Editing a nanobody against a periplasmic divalent cation tolerance protein

The target was the periplasmic divalent cation tolerance protein from Elusimicrobiota.

Target sequence: MNFLTVFVTVPNLKTANKITDIVLKNKLCACVSVLKNADSYYWWKNKITRSREALLIMKTSRKNFRKLEKQIKDVHPYEVPEIVSFKIDKASKDYLNWIKKYAG

Starting nanobody, numbered sequentially rather than by an antibody scheme: QVQLQESGGGLVQAGGSLRLSCAASGRTSSIRRMGWFRQAPGTEREFVAAIMILADLTYYADSVKGRFTISIDKAKNTVYLQMNSLKPEDTAVYYCAARARNSDDSYTRYWGQGTQVTVSS

The two are predicted to dock like this:
Amino acid sequence: MNFLTVFVTVPNLKTANKITDIVLKNKLCACVSVLKNADSYYWWKNKITRSREALLIMKTSRKNFRKLEKQIKDVHPYEVPEIVSFKIDKASKDYLNWIKKYAG
Amino acid sequence: QVQLQESGGGLVQAGGSLRLSCAASGRTSSIRRMGWFRQAPGTEREFVAAIMILADLTYYADSVKGRFTISIDKAKNTVYLQMNSLKPEDTAVYYCAARARNSDDSYTRYWGQGTQVTVSS
Repeated sequence: MNFLTVFVTVPNLKTANKITDIVLKNKLCACVSVLKNADSYYWWKNKITRSREALLIMKTSRKNFRKLEKQIKDVHPYEVPEIVSFKIDKASKDYLNWIKKYAG
Repeated sequence: QVQLQESGGGLVQAGGSLRLSCAASGRTSSIRRMGWFRQAPGTEREFVAAIMILADLTYYADSVKGRFTISIDKAKNTVYLQMNSLKPEDTAVYYCAARARNSDDSYTRYWGQGTQVTVSS
């Protein structure tokens, strides 16, 4: 069974809290960590733009990614939101069992 | 497959208020976002406000925060923009926009025809 860490960038904490609530209540991930006060620099309309954002870090099973992505997209304000997964290469057995229990 | 009809634009003096409406028809159950953009002559269309329908999340451009309020009547598939404390800088054509989810999980954006708002000094 494959497990994922998923990064989601949001424009503010109100959005972070709503997404966190939705994905946990729907058992689409086992946890969400919210990193506040990110300064994001990116290209937009041929200019480098800066904005204050928050980063959500989620732990889930691979099976959940499509449902997780879909539910996030339905409530995310961006047209093309950052929803990026990383395969968990190694973790303790107890930690992976915990992810499976709550997001499996 | 989604049609949007704006109404409520007009001429108003600075400091006044207007309420815009946007009624959606067609494939409305697929709509996930509704909102407003505006365009003044010689400028690009800019974001004003939006509501994420499933989460009841609202978003505002910095230039309108505290003055404009977006709301929705889900039974009528109609979104409203209450514009208070209007300034001449708010003069623009206001466009309703909706984002609807397709069966392949992609999204399509739909635009209304626009309604003129003119704020005189």

Every structure and outcome described here came from a model's prediction, and none from an experiment.

The first mutant combined R32V, R33T, L57Q and Y107L, and was predicted to impair binding severely compared with the starting design, our initial reference. In that design, the binder's Arg32 formed a salt bridge with target Asp74, and its Tyr107 hydrogen-bonded to the same residue. Binder Arg33 bonded to the target backbone at Pro77, while binder Leu57 lay against a target helix at Lys14, Thr15 and Lys18. The mutant could not be placed reliably. Removing the polar partners of Asp74 was a plausible cause, though no edit was isolated.

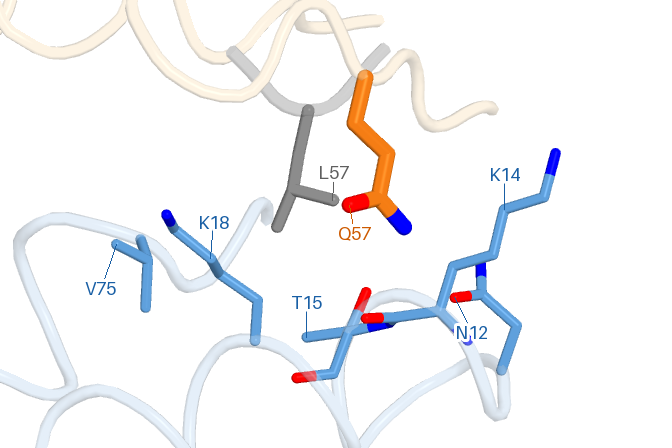
L57Q, with the old side chain in gray, the new one in orange, and target residues including Lys14, Thr15 and Lys18 in blue. Here and below, any dashes link polar atoms that lie close in one sampled model; a bond that most other predictions lack is treated as absent in the text.

With A55G alone, computed binding went down. The methyl group of Ala55, in the binder's CDR2, had rested on target Val75. Glycine offers no side chain and makes a loop more flexible, and either change could have mattered. The mutant's position on the target was too uncertain to tell.

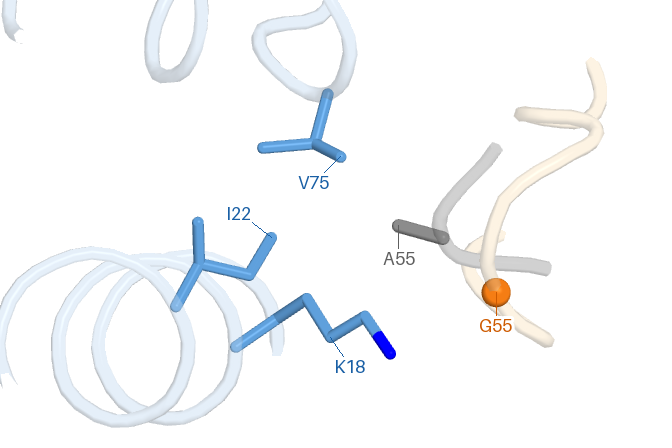
A55G beside target Lys18, Ile22 and Val75.

Next came R32H, R99N, R101Y and D105W, whose predicted effect was strongly negative. The binder's Arg32 and Arg101 had paired with target Asp74, its Arg99 had met target Glu79 and the backbone of Tyr78, and its Asp105 had paired with target Lys70. No dependable complex emerged. Exchanging all these charges for largely neutral groups probably spoiled the match to a highly charged surface.

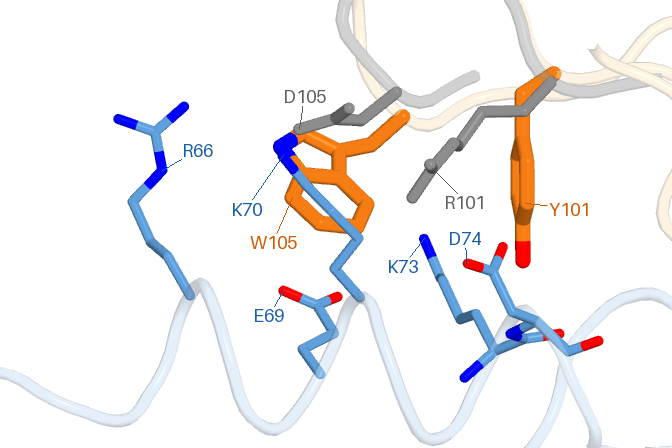
R101Y and D105W laid onto the reference pose, near target Lys70, Lys73 and Asp74.

The single edit R33K was predicted to improve binding. In the binder's CDR1, Arg33 had hydrogen-bonded to the backbone of target Pro77. Lysine bonded instead to the target backbone at Lys73 and His76, where a helix gives way to a loop. Carbonyl oxygens are often exposed at the end of a helix, and lysine's compact ammonium group may have suited them better. Elsewhere, binder Asp105 gained packing against target Lys70, and binder Tyr59 lost its hydrogen bond to target Thr15. This mutant became the reference.

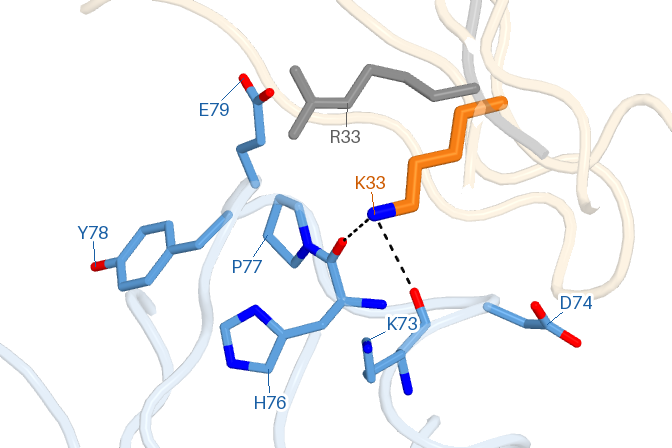
R33K with target Lys73, His76 and Pro77.

On that background, R101K with Y107L was expected to hurt badly. Both positions lie in the binder's CDR3, where Arg101 had formed a salt bridge with target Asp74, and Tyr107 had bonded to that aspartate while leaning on target Lys73. Lysine kept the charge, but leucine had neither the ring nor the hydroxyl of tyrosine. Without a trustworthy pose, the new contacts could not be read.

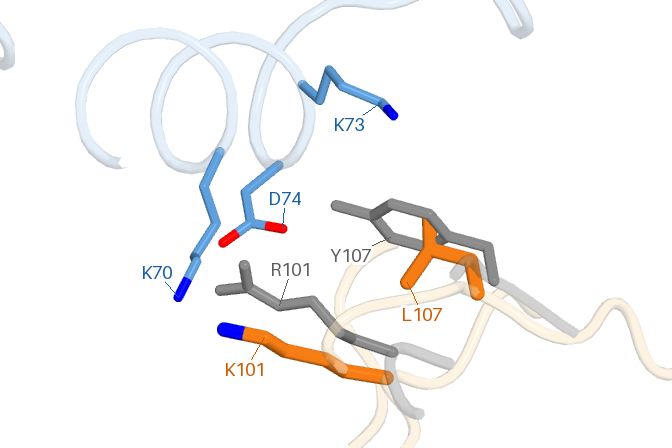
Y107L and R101K laid onto the reference pose, with target Lys70, Lys73 and Asp74.

A mutant carrying K33I, M52E, R99F and R101Y sent computed binding sharply down. Isoleucine could not supply the hydrogen bonds of binder Lys33, and glutamate put a charge where binder Met52 had touched the nonpolar Val75 and Pro77 of the target. The aromatic rings replaced arginines beside target Glu79 and Asp74. Any of these could have contributed, and the model found no convincing arrangement of the two proteins.

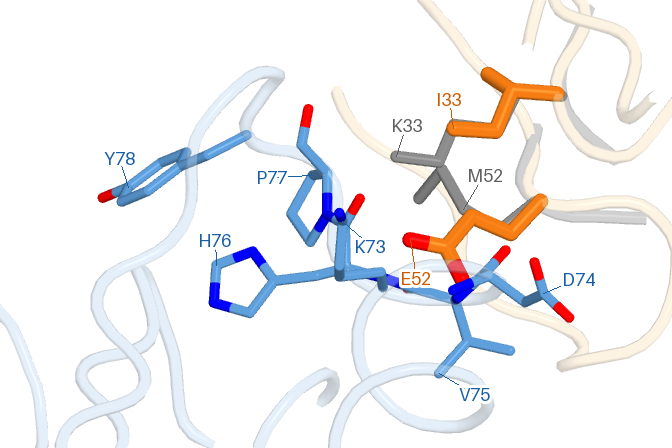
M52E and K33I laid onto the reference pose, along target Lys73 through Tyr78.

R101K was then paired with Y107F, and the predicted effect was negative. Binder Lys101 kept the salt bridge to target Asp74, while binder Phe107 stayed against target Lys73 but lost the hydrogen bond to Asp74. The binder's Lys33 also switched to the backbone of target Pro77, and its Tyr59 regained target Thr15. This mutant differed from the R101K and Y107L pair only at position 107 and suffered less, which suggested that an aromatic ring served better there than leucine.

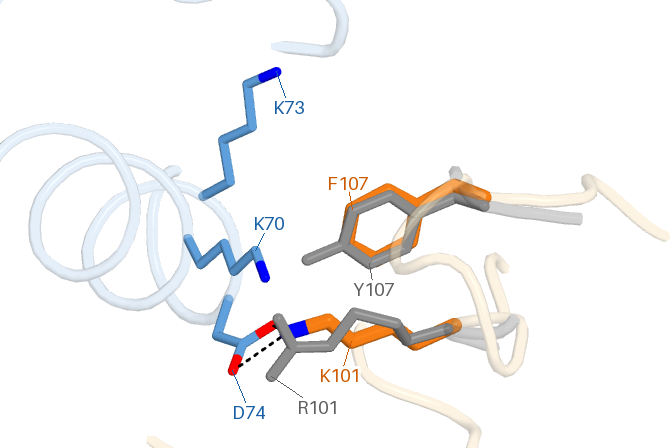
R101K and Y107F facing target Lys70, Lys73 and Asp74.

Together, L54I and D105N were predicted to impair binding. At binder position 54, isoleucine touched target Asp74 just as leucine had. At binder position 105, asparagine remained against target Lys70 but, being neutral, gave up the salt bridge. That was the visible loss, although the branched shape of isoleucine could also have carried a cost.

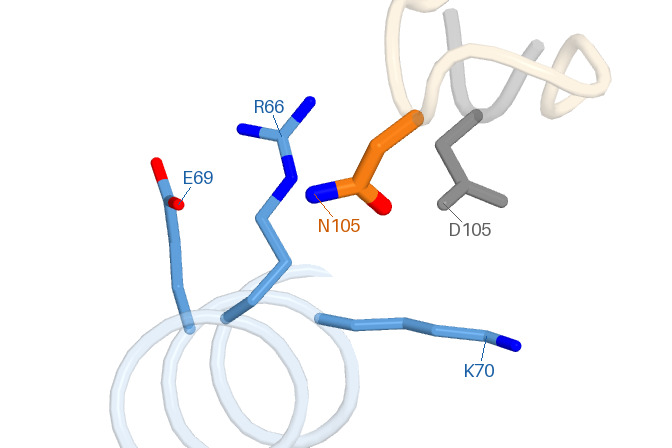
D105N near target Arg66, Glu69 and Lys70.

The combination of Y59F, R99M, R101T and R109K left computed binding about the same. Binder Phe59 added target Tyr78 to its contacts with Pro11 and Pro77. At target Glu79, the binder's Met99 made only a glancing contact, while its Lys109 kept the salt bridge and added packing. Binder Thr101 gave up the bridge to target Asp74 but hydrogen-bonded to target Lys70, which lost its own bridge to binder Asp105. Gains and losses may have cancelled. Arg101 was evidently replaceable in this setting, but none of these edits was kept.

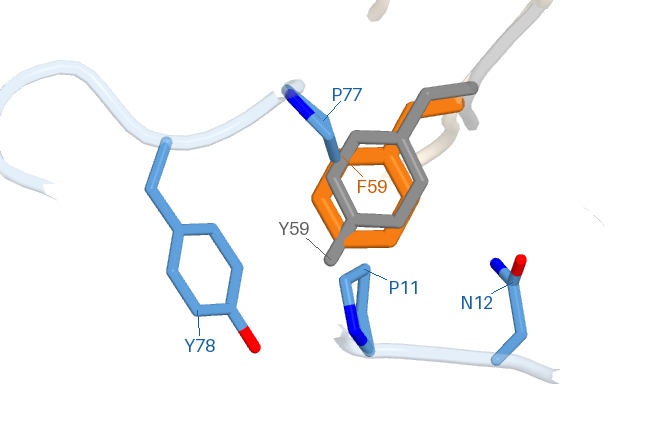
Y59F among target Pro11, Asn12, Pro77 and Tyr78.

With M52V, A55T, R99I and R109K, computed binding went up. The partners changed little: the binder's Val52 still met target Val75 and Pro77, its Thr55 met target Lys18 and Val75, and its Ile99 met target Glu79. Binder Lys109 added packing to the salt bridge with Glu79.

Nearby, binder Leu54 moved from target Asp74 to Val75, a more natural partner for a nonpolar side chain. Binder Arg101 gained packing against Asp74, and binder Tyr59 recovered its bond to target Thr15. The benefit may have come from this general settling, and no single edit could be credited. All four were carried into the new reference.

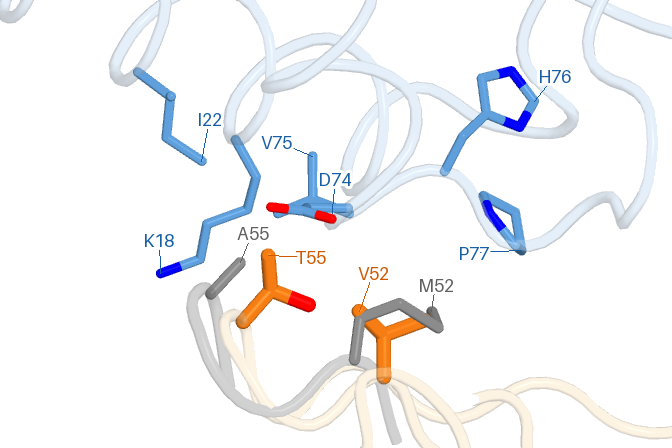
M52V and A55T with target Lys18, Val75 and Pro77.

V52I and L54R followed, and they were expected to help. Binder Leu54 had touched only Val75 on the target. Arginine kept that contact, extended to target Ile22 and hydrogen-bonded to target Gln71. Its long hydrocarbon stem and polar tip seemed well matched to a nonpolar patch with a polar rim. Binder Ile52 stayed on Val75 but left target Pro77. The contacts pointed to arginine as the likelier contributor, though the edits were not separated, and the mutant with both became the reference.

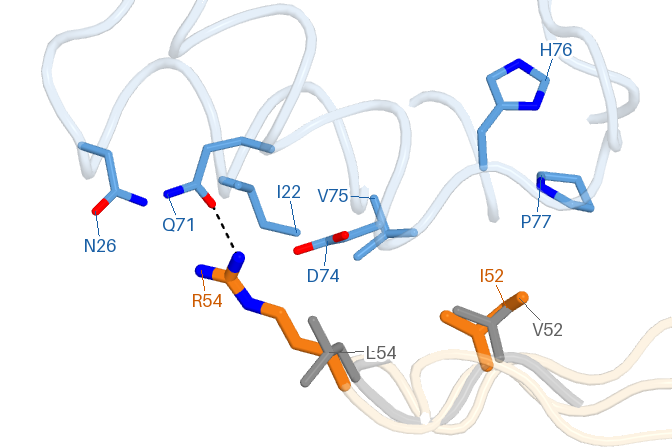
L54R and V52I near target Ile22, Gln71 and Val75.

For K33G with R101Y, the predicted effect was negative and large. Glycine removed the binder amine that had bonded to the target backbone at Lys73 and His76. Tyrosine put a bulky neutral ring where binder Arg101 had lain against target Lys70 and Asp74. Since the small neutral threonine had been tolerated there, bulk may have mattered more than charge. The pose was unreliable, however, and losing Lys33 might have been enough.

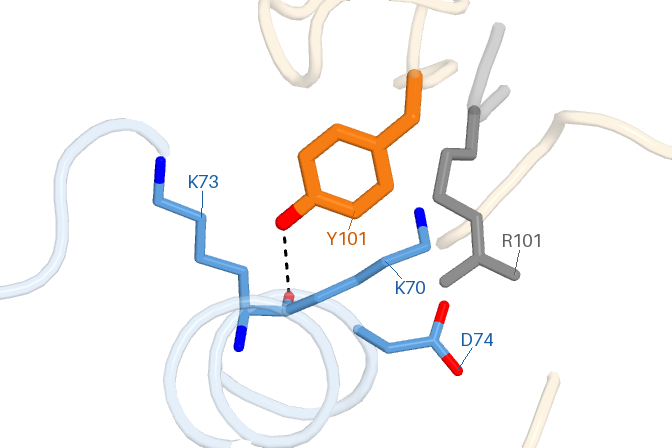
R101Y beside target Lys70, Lys73 and Asp74.

R54H with R101D was predicted to impair binding greatly. Histidine lacks the reach that had taken binder Arg54 to target Ile22 and Gln71. Aspartate at binder position 101 might have suited target Lys70, but it also risked repelling target Asp74. These remained chemical inferences, because the model did not settle on a bound structure.

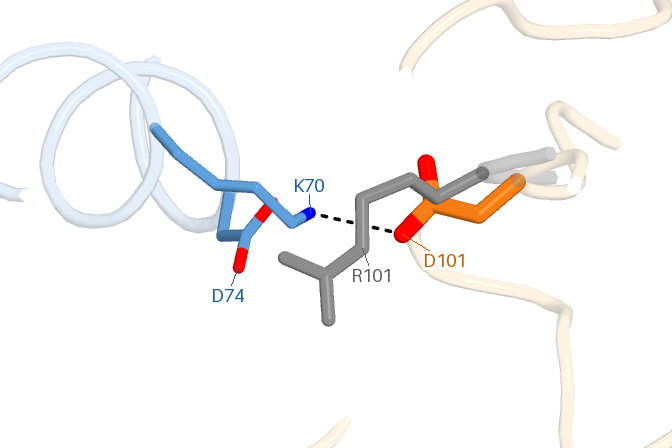
R101D with target Lys70 and Asp74.

When R54N was made by itself, computed binding went down steeply. The binder's Asn54 held no lasting contact with the target, so the position lost its hold on Ile22, Val75 and Gln71. Binder Arg101 also lost its packing against target Asp74. Asparagine can form hydrogen bonds, but it was probably too short to span this patch.

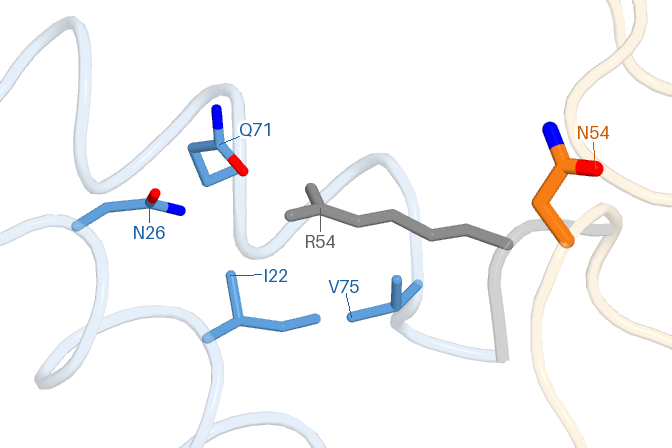
R54N with target Ile22, Asn26, Gln71 and Val75.

The pair Y59N and Y107F was expected to hurt a great deal. Binder Tyr59 had laid its ring on target Pro77 and hydrogen-bonded to target Thr15, a double role that the small asparagine was unlikely to fill. Phenylalanine at binder position 107 lacked the hydroxyl that had engaged target Asp74. The mutant had no reliable placement, and the cost could not be divided between the edits.

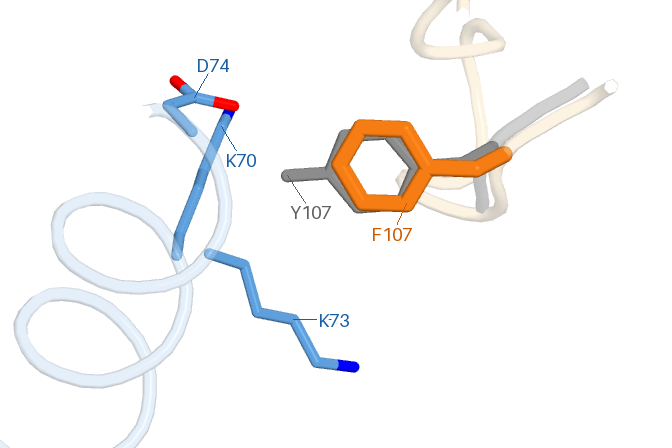
Y107F next to target Lys70, Lys73 and Asp74.

On its own, R54E had a strongly negative predicted effect. Binder Glu54 still touched target Val75, but it lost Ile22 and Gln71 and brought a negative charge close to target Asp74. As with R54N, binder Arg101 no longer packed against that aspartate. Repulsion probably contributed, but neutral asparagine had also fared very poorly, so the loss of arginine's contacts was the simpler shared explanation.

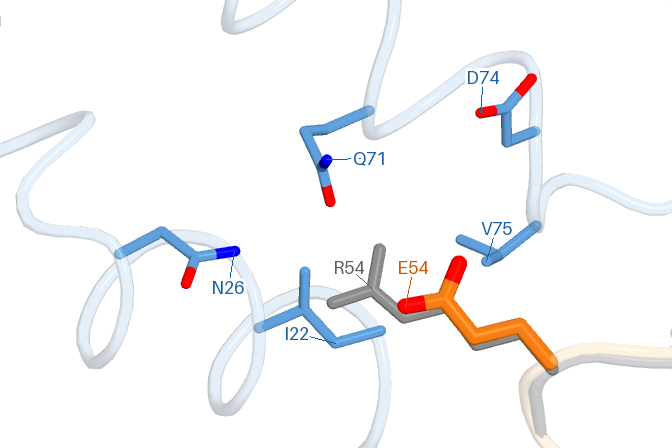
R54E near target Ile22, Gln71, Asp74 and Val75.

Another mutant joined I52M, R54L and T55A, which restored the starting CDR2, with D105G, and computed binding went far down. The binder's Met52 regained target Pro77, and the backbone of its Ala55 bonded to target Lys18. However, binder Leu54 touched only target Asp74, and binder Gly105 lost both the packing and the salt bridge with target Lys70. The bond from binder Tyr59 to target Thr15 disappeared too. The losses at positions 54 and 105 likely outweighed what was recovered.

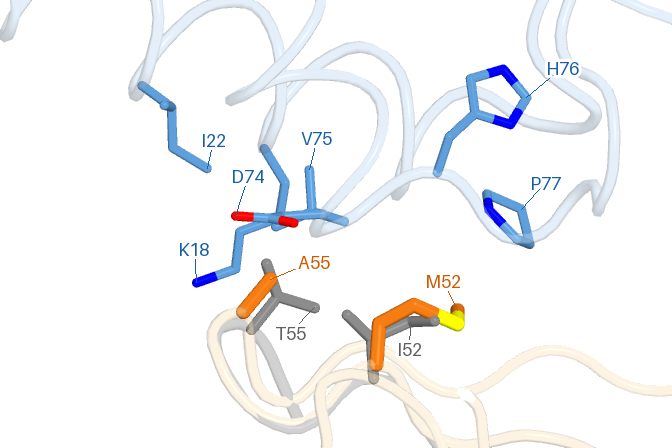
I52M and T55A with target Lys18, Val75 and Pro77.

R32G, as a lone edit, was predicted to impair binding severely. Binder Arg32 had lain against target Asp74 and formed a salt bridge with it, whereas glycine made no persistent contact. Little else changed, apart from binder Tyr59 picking up target Pro11. The other partners of Asp74 apparently could not compensate, although a more flexible CDR1 may have added to the cost.

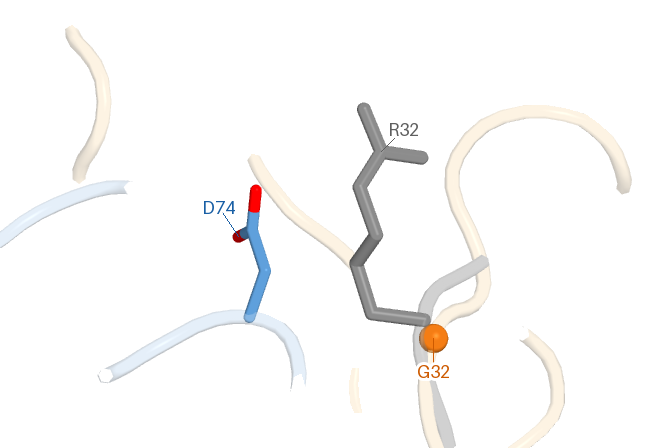
R32G and target Asp74.

I52W, Y59S, D105W and Y107E were together expected to hurt heavily. Large tryptophans replaced the binder residues that had touched target Val75 and Lys70. Serine removed the ring that had rested on target Pro77, and glutamate put an acid where tyrosine had bonded to target Asp74. Crowding, lost packing and repulsion were all plausible, but there was no credible complex in which to distinguish them.

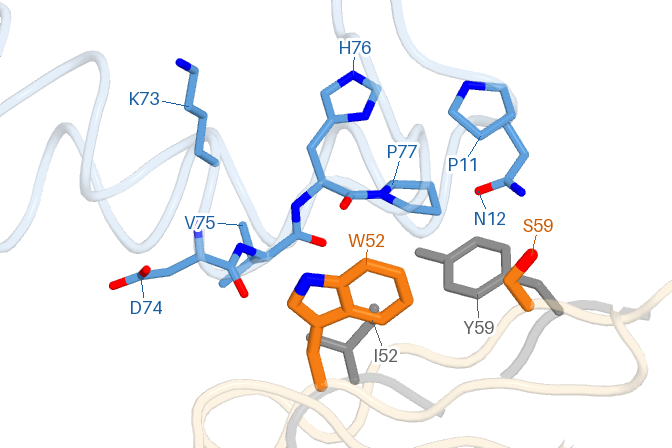
I52W and Y59S near target Pro11, Val75 and Pro77.

The best design overall was the reference established by V52I and L54R. It differed from the start by R33K, M52I, L54R, A55T, R99I and R109K, and its predicted binding was far better, with a confidently modelled interface.

Final sequence: QVQLQESGGGLVQAGGSLRLSCAASGRTSSIRKMGWFRQAPGTEREFVAAIIIRTDLTYYADSVKGRFTISIDKAKNTVYLQMNSLKPEDTAVYYCAAIARNSDDSYTKYWGQGTQVTVSS

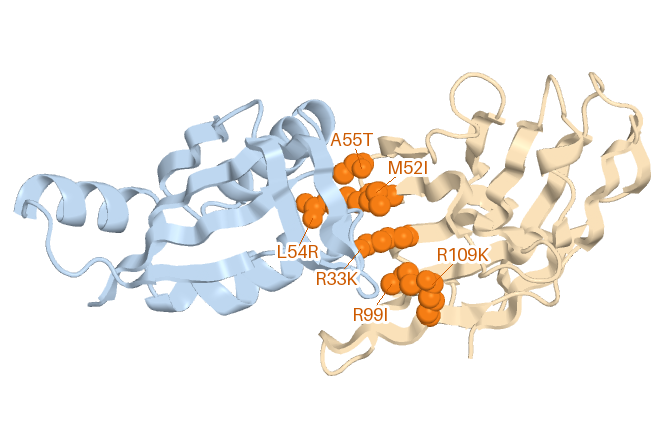
The whole final complex, with the target in pale blue, the binder in pale orange and the side chains that differ from the start as orange spheres.

The predictions favored a binder that surrounded target Asp74 with positive charges and hydrogen-bond donors, supplied by Arg32, Arg101 and Tyr107. Of these, Arg32 had the most direct support, position 107 did best as tyrosine, and position 101 tolerated threonine in one combination. They also favored a long arginine at binder position 54, reaching target Ile22, Val75 and Gln71, and lysine over arginine at binder position 33, facing the target backbone.

Support for the rest came mostly from combined edits and modelled contacts. The binder did well with the moderately sized Ile52 and Thr55 on target Val75, an aromatic ring at position 59 on target Pro77, and Leu57 along target Lys14 and Lys18. Its Asp105, Lys109 and framework Glu44 paired with target Lys70, Glu79 and Lys45, respectively.

The clearest things to avoid in the binder were glycine at 32 or 55 and asparagine or glutamate at 54. Less directly, the predictions argued against new acids near target Asp74, bulky rings at binder positions 52, 101 and 105, and removing the aromatic rings at 59 and 107.